Design review of a nanobody against FlaF

The target is the flagellar biosynthesis regulator FlaF from Elioraea.

Target sequence: MTLNHGFILSSPEAFASTAERLLAAGDDLVARSKAFGDQQALWGEVLAAIAASGDTLPSALRDDLLRLAALVLEDLEEVEPDLALHVTVNRAMRDGLGEG

Starting nanobody, numbered sequentially like the target: QVQLQESGGGLVQAGGSLRLSCAASGHTKILQATGWFRQAPGKEREFVGAIELRDGSTSYADSVKDRFTISRDNAKNTVYLEMNNLKPEDTAVYYCAASLFLSLPLHRESAYDYWGQGTQVTVSS

This is the structural model for those sequences.
């Protein structure tokens, strides 16, 4: 299901590019901090888009997105966020949203 | 990262039974569903069945309905495929797969984000 119901959610590429920046940062603390900030902003936009969608978003998709956003945003509050988690979730979003 | 490992495959006589296991490790809390697929020689990989990990709801392909049962043990992060009354046409490599989404059709391969390596099941006549 590839839905963009007037959603602010940008293309699947935004999720993929944020994952790539997380991977590319490596041990560079400044790049990592910026990439995680980008991740927080991206998933904040997901929550904002869900709140703005009203009844136009299928409920199963809304529930999936709320759950994933909670997992991502909660992990970003950890002292050492789990890089593999964020890359995994973002790549799944690219693939799920990009599917025809 | 999530890793899936199938086990329990082997050779069994027609009419027999076999139980496959799919053990998940890594970030298993993000998983919402596990599906089973199979690929017979010279055929496309096909859907066998799926289970929603939170509530245990199951679905099956018509060809295996009433013979195969999917169950879960959340404490072990393991899903099982119990196959009864096996037929030679059930011979295939069986794959387990896991999905982060319930909003996608679970009978489609594209719904699944992680895949195991596969385990061979051979049913002799």
């Amino acid at each position: 299901m590839t839905l963009n119901h007037g959603f602010i959610l940008s293309s699947p590429e935004a999720f993929a590019s944020t994952a790539e920046r997380l991977l590319a940062a490596g041990d560079d603390l400044v790049a990592r901090s910026k990439a995680f900030g980008d991740q927080q902003a991206l998933w904040g936009e997901v929550l904002a888009a869900i709140a703005a969608s009203g009844d136009t978003l299928p409920s199963a998709l809304r529930d999936d997105l709320l759950r994933l956003a909670a997992l991502v945003l909660e992990d970003l509050e950890e002292v050492e966020p789990d890089l593999a988690l964020h890359v995994t979730v973002n790549r799944a979003m690219r693939d799920g949203l990009g599917e025809g | 990262q999530v890793q899936l490992q199938e086990s329990g495959g082997g050779l069994v006589q027609a009419g027999g039974s076999l139980r496959l296991s799919c053990a998940a490790s890594g970030h298993t809390k993000i998983l919402q569903a596990t599906g089973w697929f199979r690929q017979a020689p010279g055929k496309e990989r096909e859907f066998v069945g799926a289970i929603e990990l939170r509530d245990g709801s199951t679905s099956y392909a018509d060809s295996v309905k009433d013979r195969f049962t999917i169950s879960r043990d959340n404490a072990k992060n393991t899903v099982y495929l119990e196959m009864n009354n096996l037929k030679p046409e059930d011979t295939a490599v069986y794959y387990c797969a896991a999905s982060l989404f319930l909003s996608l059709p679970l009978h489609r391969e594209s719904a699944y984000d992680y895949w195991g390596q596969g385990t061979q099941v051979t049913v002799s006549s």

All structures and binding effects described here are computed predictions, not measurements.

With the binder's serine 110 changed to glycine, predicted affinity holds about steady. Ser110, in CDR3, rests against target Glu99, which glycine only grazes, so that contact appears to matter little here. The starting sequence remains the working design.

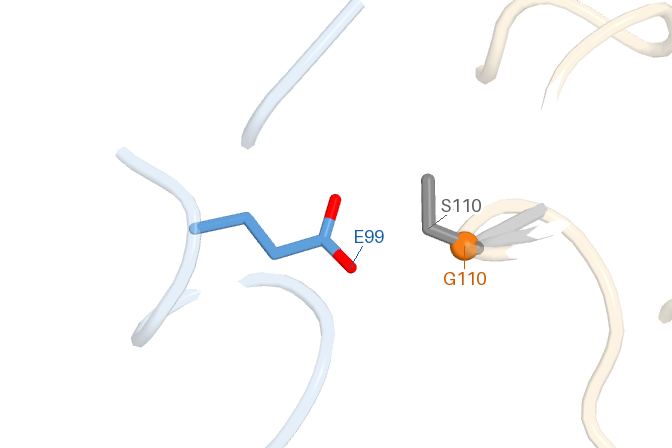
Serine 110 to glycine near target Glu99, with the old side chain in gray, the new one in orange and target residues in blue. Throughout, dashed lines are the polar contacts of just the one model drawn; some don't hold up in repeat predictions, and the text doesn't count them.

The variant combining leucine 100 to threonine with leucine 104 to valine is probably a weaker binder than the working design. In CDR3, Leu100 lies against target Val89 and hydrogen-bonds through its backbone to target Arg67, while Leu104 touches target Met1. Shorter side chains may lose this nonpolar contact, but the variant has no reliable pose to show it. Neither mutation is kept.

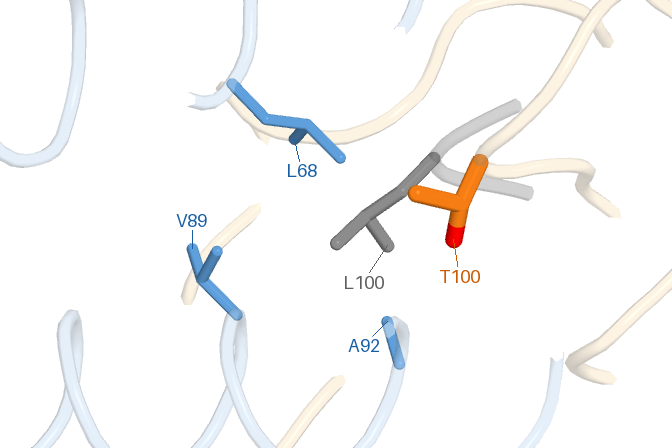
Leucine 100 to threonine, with target Leu68, Val89 and Ala92.

The isoleucine 30 to valine mutant should bind about as well as the working design. Ile30, in CDR1, contacts target Leu71 and Leu85. Valine keeps Leu71, loses Leu85 and adds a backbone hydrogen bond to target Arg67, apparently an even trade. Ile30 stays.

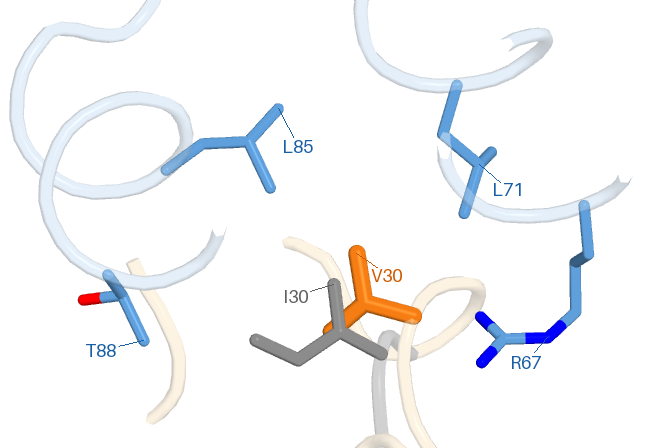
Isoleucine 30 to valine, with target Arg67, Leu71, Leu85 and Thr88.

For phenylalanine 101 to methionine, the predicted verdict is an improved binder. Phe101, in CDR3, sits against Asp64, Leu68, Ala92 and Met93 on the target's helices. Methionine retains only Asp64 and Leu68, and the binder also loses the His27 hydrogen bond to target Asp82 and the Leu104 contact with target Met1. The contacts do not explain the gain, though a flexible nonpolar chain may fit more easily than a rigid ring. Met101 enters the working design.

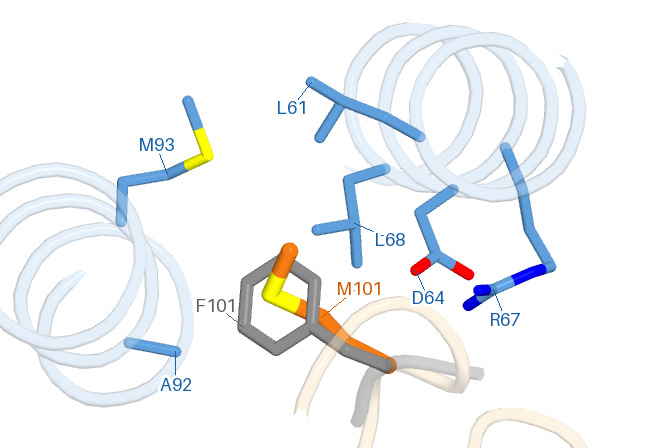
Phenylalanine 101 to methionine, with target Leu61, Asp64, Arg67, Leu68, Ala92 and Met93.

Bearing glutamine 32 to isoleucine and leucine 102 to lysine, the binder is expected to bind far less strongly. Gln32, in CDR1, lies against target Arg67, and the Leu102 backbone hydrogen-bonds to target Asp64. The variant finds no dependable pose. Removing a polar neighbor of Arg67 or adding a positive charge near it could be responsible, and both mutations are dropped.

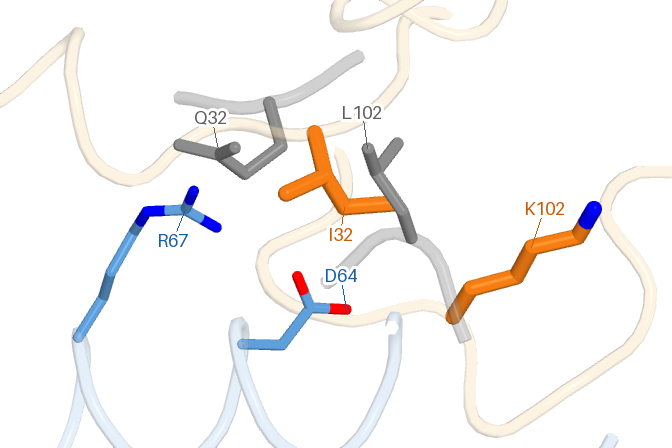
Glutamine 32 to isoleucine and leucine 102 to lysine, with target Asp64 and Arg67.

Under tyrosine 114 to tryptophan, predicted affinity falls sharply. Both rings contact target Thr88 from CDR3. Elsewhere, binder His27 regains its bond to target Asp82, and binder Leu104 moves from target Gly96 to Met1. These changes hardly account for so large a loss, but the site may prefer tyrosine's shape and hydroxyl. Tyr114 stays.

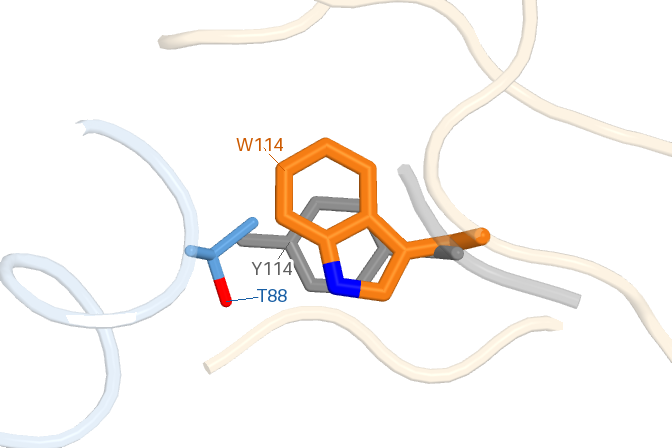
Tyrosine 114 to tryptophan beside target Thr88.

The variant with glutamate 52 to lysine and aspartate 113 to alanine is probably a stronger binder than the working design. Position 52, in CDR2, has no lasting target contact either way, and position 113, in CDR3, only brushes target Thr88 and Ala92. However, binder Met101 now reaches target Met93, and binder Ser110 settles against target Glu99. Shedding negative charge may suit this acidic target, although the two effects cannot be separated. Both mutations are carried forward.

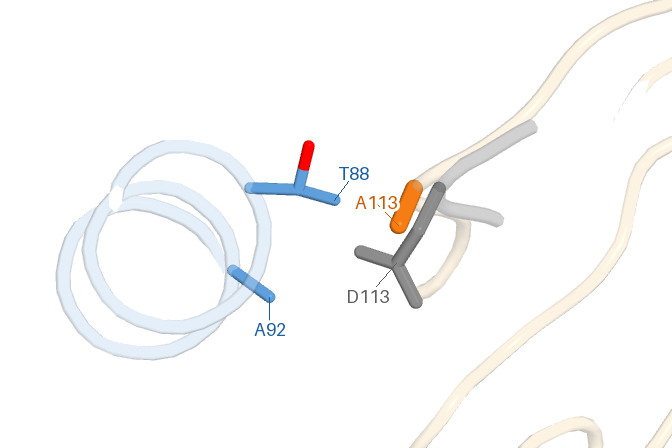
Aspartate 113 to alanine, with target Thr88 and Ala92.

The mutant with leucine 104 to isoleucine and serine 110 to glycine should bind much less avidly than the working design. Leu104 rests on target Gly96, which isoleucine scarcely reaches. Glycine removes the hydrogen bond Ser110 now makes to target Glu99, and binder Met101 loses target Met93. The glycine was tolerated earlier, which casts suspicion on isoleucine, but the serine's contacts have since changed. Neither is kept.

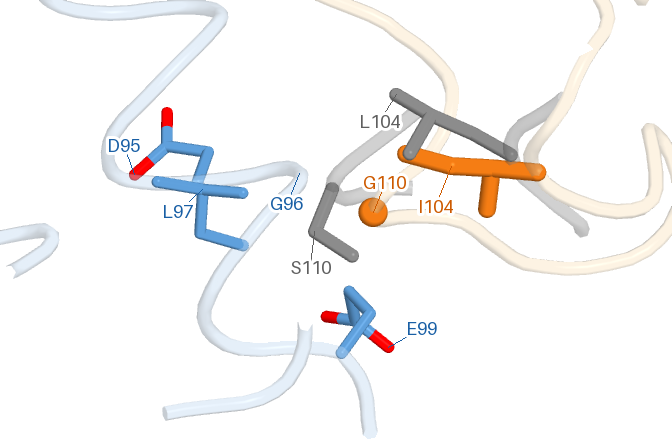
Leucine 104 to isoleucine and serine 110 to glycine, with target Asp95, Gly96, Leu97 and Glu99.

For leucine 102 to glutamine together with serine 103 to glycine, the computed verdict is a better binder. Both positions keep their backbone hydrogen bonds to target Asp64. Glycine gives up the serine's side-chain bond to Asp64 and its contacts with target Ala60 and Leu61, while binder Met101 gains target Ala92. A more flexible loop may seat the methionine better, though neither mutation can be credited alone. Both join the working design.

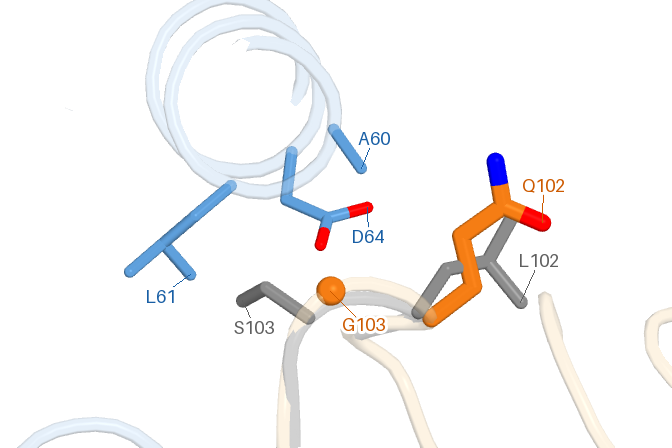
Leucine 102 to glutamine and serine 103 to glycine, with target Ala60, Leu61 and Asp64.

Carrying isoleucine 30 to tryptophan and glutamine 32 to glycine, the binder is predicted to bind far more weakly. Ile30 by now only skims the target, whereas tryptophan lies against target Leu85 and Thr88 and makes a backbone hydrogen bond to target Arg67. Glycine loses most of the contact Gln32 has with that arginine. This loss, or strain from the bulky ring, may outweigh the added packing. Both are discarded.

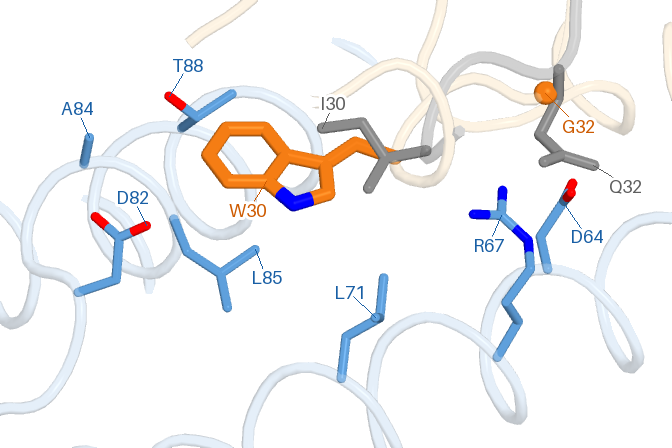
Isoleucine 30 to tryptophan and glutamine 32 to glycine, with target residues including Arg67, Leu71, Leu85 and Thr88.

Under glutamine 32 to arginine and methionine 101 to tyrosine, modelled affinity drops steeply. Gln32 adjoins target Arg67, and Met101 nestles among target Asp64, Leu68, Ala92 and Met93. No convincing pose emerges for the variant. Repulsion between the arginines and a hydroxyl forced into a mostly nonpolar site are both plausible causes. The working design is unchanged.

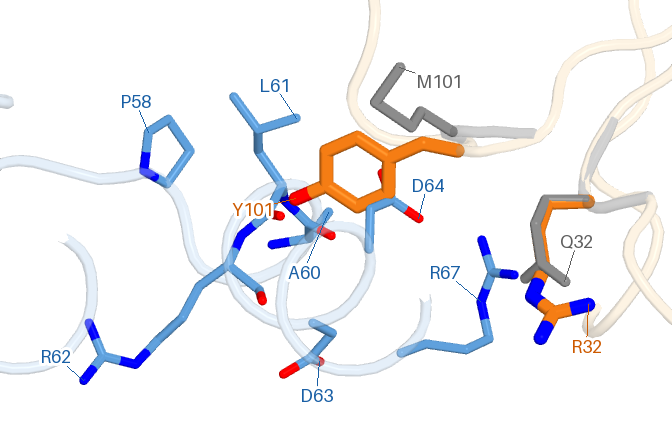
Glutamine 32 to arginine and methionine 101 to tyrosine, laid onto the earlier design's pose, with target residues including Leu61, Asp64 and Arg67.

The variant with leucine 104 to proline and tyrosine 114 to aspartate is probably a much weaker binder than the working design. Leu104 contacts target Gly96 and Tyr114 contacts target Thr88, but the variant cannot be placed with confidence. Proline may distort CDR3, while aspartate replaces an aromatic surface with a charge. Neither is adopted.

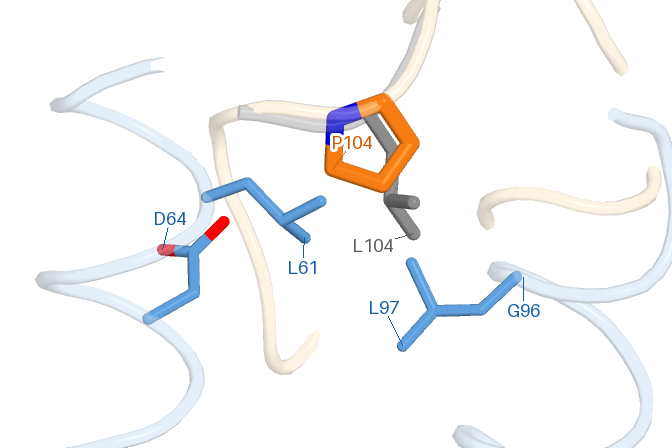
Leucine 104 to proline, with target Leu61, Asp64, Gly96 and Leu97.

The methionine 101 to arginine mutant should bind far less avidly than the working design, and it has no trustworthy pose. Although target Asp64 offers a possible charge partner, the methionine's other neighbors, target Leu68, Ala92 and Met93, are nonpolar. Burying a charge among them is probably too costly, so Met101 stays.

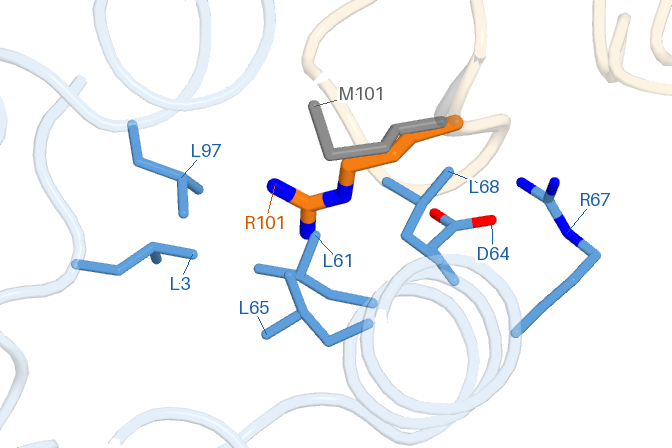
Methionine 101 to arginine, laid onto the earlier design's pose, with target residues including Leu61, Asp64, Leu65 and Leu68.

For tyrosine 114 to phenylalanine, the predicted verdict is an impaired binder. The ring still meets target Thr88, and CDR1 gains contacts with target Asp82, Ala84 and Val89. In CDR3, however, Leu100 loses target Val89, Met101 loses target Ala92 and Leu104 loses target Gly96. The hydroxyl may help position the loop, so tyrosine is retained.

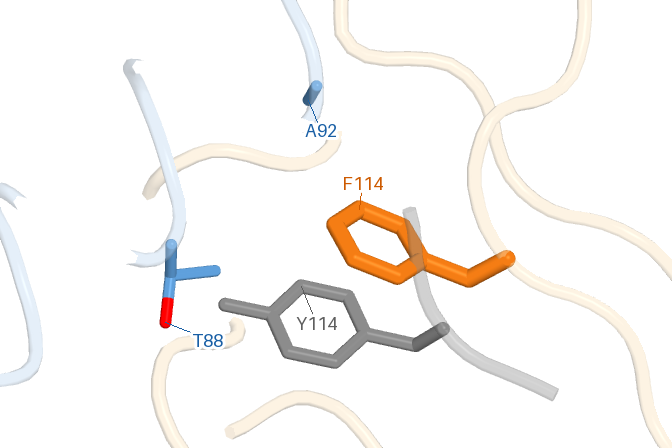
Tyrosine 114 to phenylalanine, with target Thr88 and Ala92.

Bearing glutamine 32 to glutamate and glutamine 102 to leucine, the binder is expected to bind much less strongly. Glutamate forms a salt bridge with target Arg67, but the pose shifts and position 102 loses its backbone bond to target Asp64. Binder Met101 leaves target Asp64 and Met93, and binder Leu100 exchanges target Val89 for Leu85. Leucine at 102 made that backbone bond in earlier designs, so the salt bridge may be drawing the binder out of place. Both glutamines stay.

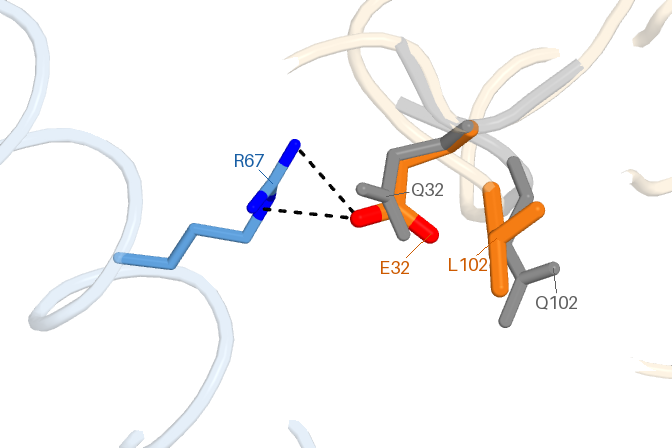
Glutamine 32 to glutamate and glutamine 102 to leucine near target Arg67, with the old binder laid onto the new pose.

Under glycine 103 to alanine and proline 105 to leucine, predicted affinity goes down. Alanine keeps the backbone bond to target Asp64 and adds contact with target Ala60 and Leu61, while neither residue at 105 engages the target consistently. The contacts leave the loss unexplained, though replacing glycine and proline could alter the loop's preferred shape. Neither is kept.

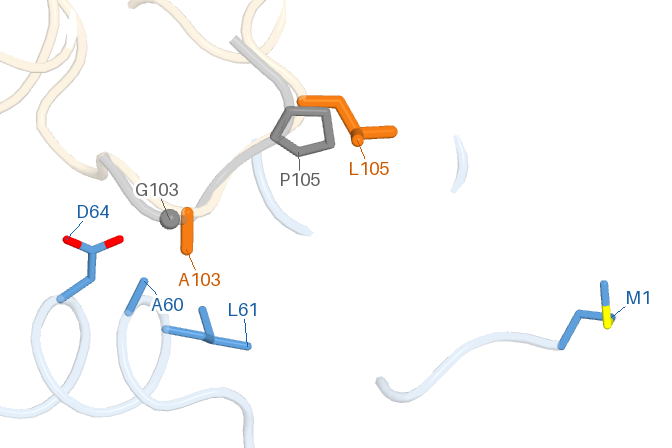
Glycine 103 to alanine and proline 105 to leucine, with target Met1, Ala60, Leu61 and Asp64.

The variant with glycine 103 to tyrosine and serine 110 to glycine is probably far weaker at binding than the working design. Tyrosine keeps the bond to target Asp64 and spreads over target Pro58, Ala60 and Leu61, while position 110 stays marginal. Binder Arg54 gains a salt bridge to target Asp63, but binder Met101 loses target Ala92. The ring may unseat the methionine, and both mutations are set aside.

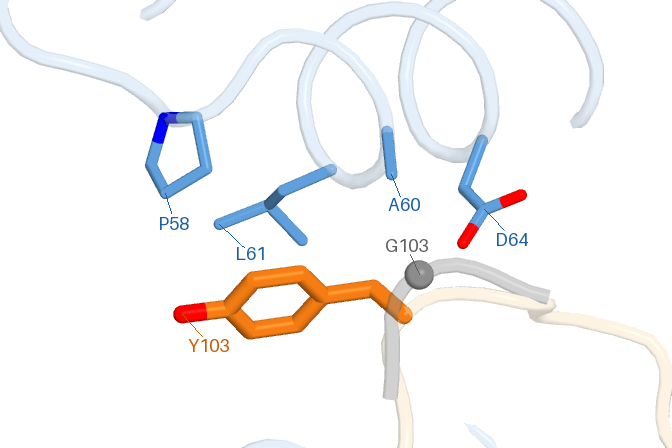
Glycine 103 to tyrosine, with target Pro58, Ala60, Leu61 and Asp64.

The mutant with glutamine 32 to tryptophan and glycine 103 to tryptophan should bind much less avidly than the working design. Trp32 still contacts target Arg67, and Trp103 adds target Leu61 and Gly96 while keeping the backbone bond to Asp64. The pose shifts, suggesting that one or both rings fit only by displacing the binder. Neither is carried forward.

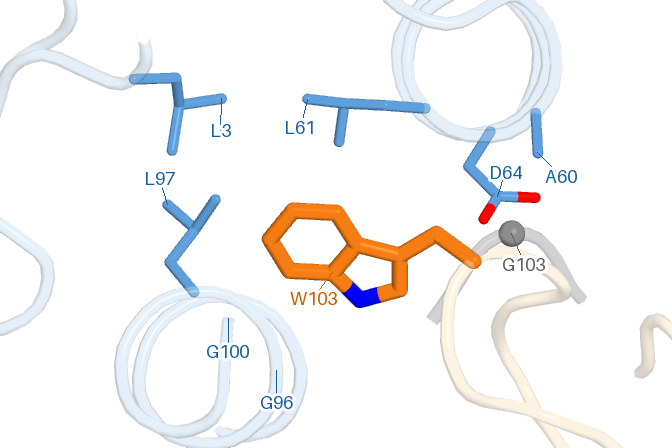
Glycine 103 to tryptophan, with target residues including Ala60, Leu61, Asp64, Gly96 and Leu97.

The best design overall combines glutamate 52 to lysine, phenylalanine 101 to methionine, leucine 102 to glutamine, serine 103 to glycine and aspartate 113 to alanine. It is predicted to bind far better than the starting nanobody, with a confidently modelled interface.

Final sequence: QVQLQESGGGLVQAGGSLRLSCAASGHTKILQATGWFRQAPGKEREFVGAIKLRDGSTSYADSVKDRFTISRDNAKNTVYLEMNNLKPEDTAVYYCAASLMQGLPLHRESAYAYWGQGTQVTVSS

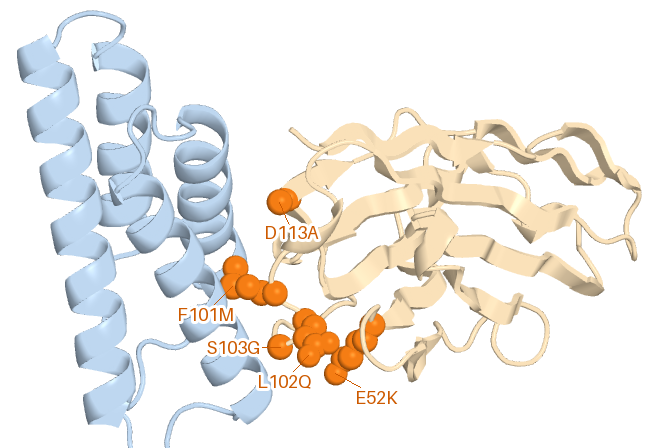
The whole final complex, with the target in pale blue, the binder in pale orange and side chains that differ from the start as orange spheres.

Against FlaF, the predictions favor an interface carried by CDR3. Binder position 101 wants a flexible nonpolar side chain among target Asp64, Leu68, Ala92 and Met93, with methionine ahead of phenylalanine and arginine strongly disfavored. Around it, Leu100 covers target Val89 and bonds through its backbone to target Arg67, the backbones of Gln102 and Gly103 hold target Asp64, and Leu104 rests on target Gly96. Tyrosine at 114, against target Thr88, does better than either other aromatic tried.

Preferences drawn from paired mutations are less certain. They point to neutral, polar glutamine at binder position 32 beside target Arg67, leucines at 100 and 104, glycine at 103, and less negative charge across 52 and 113. The modelling argues against bulky rings at 30, 32 and 103, and against new contacts, even salt bridges, that come at the expense of Met101 packing or the backbone bonds to target Asp64.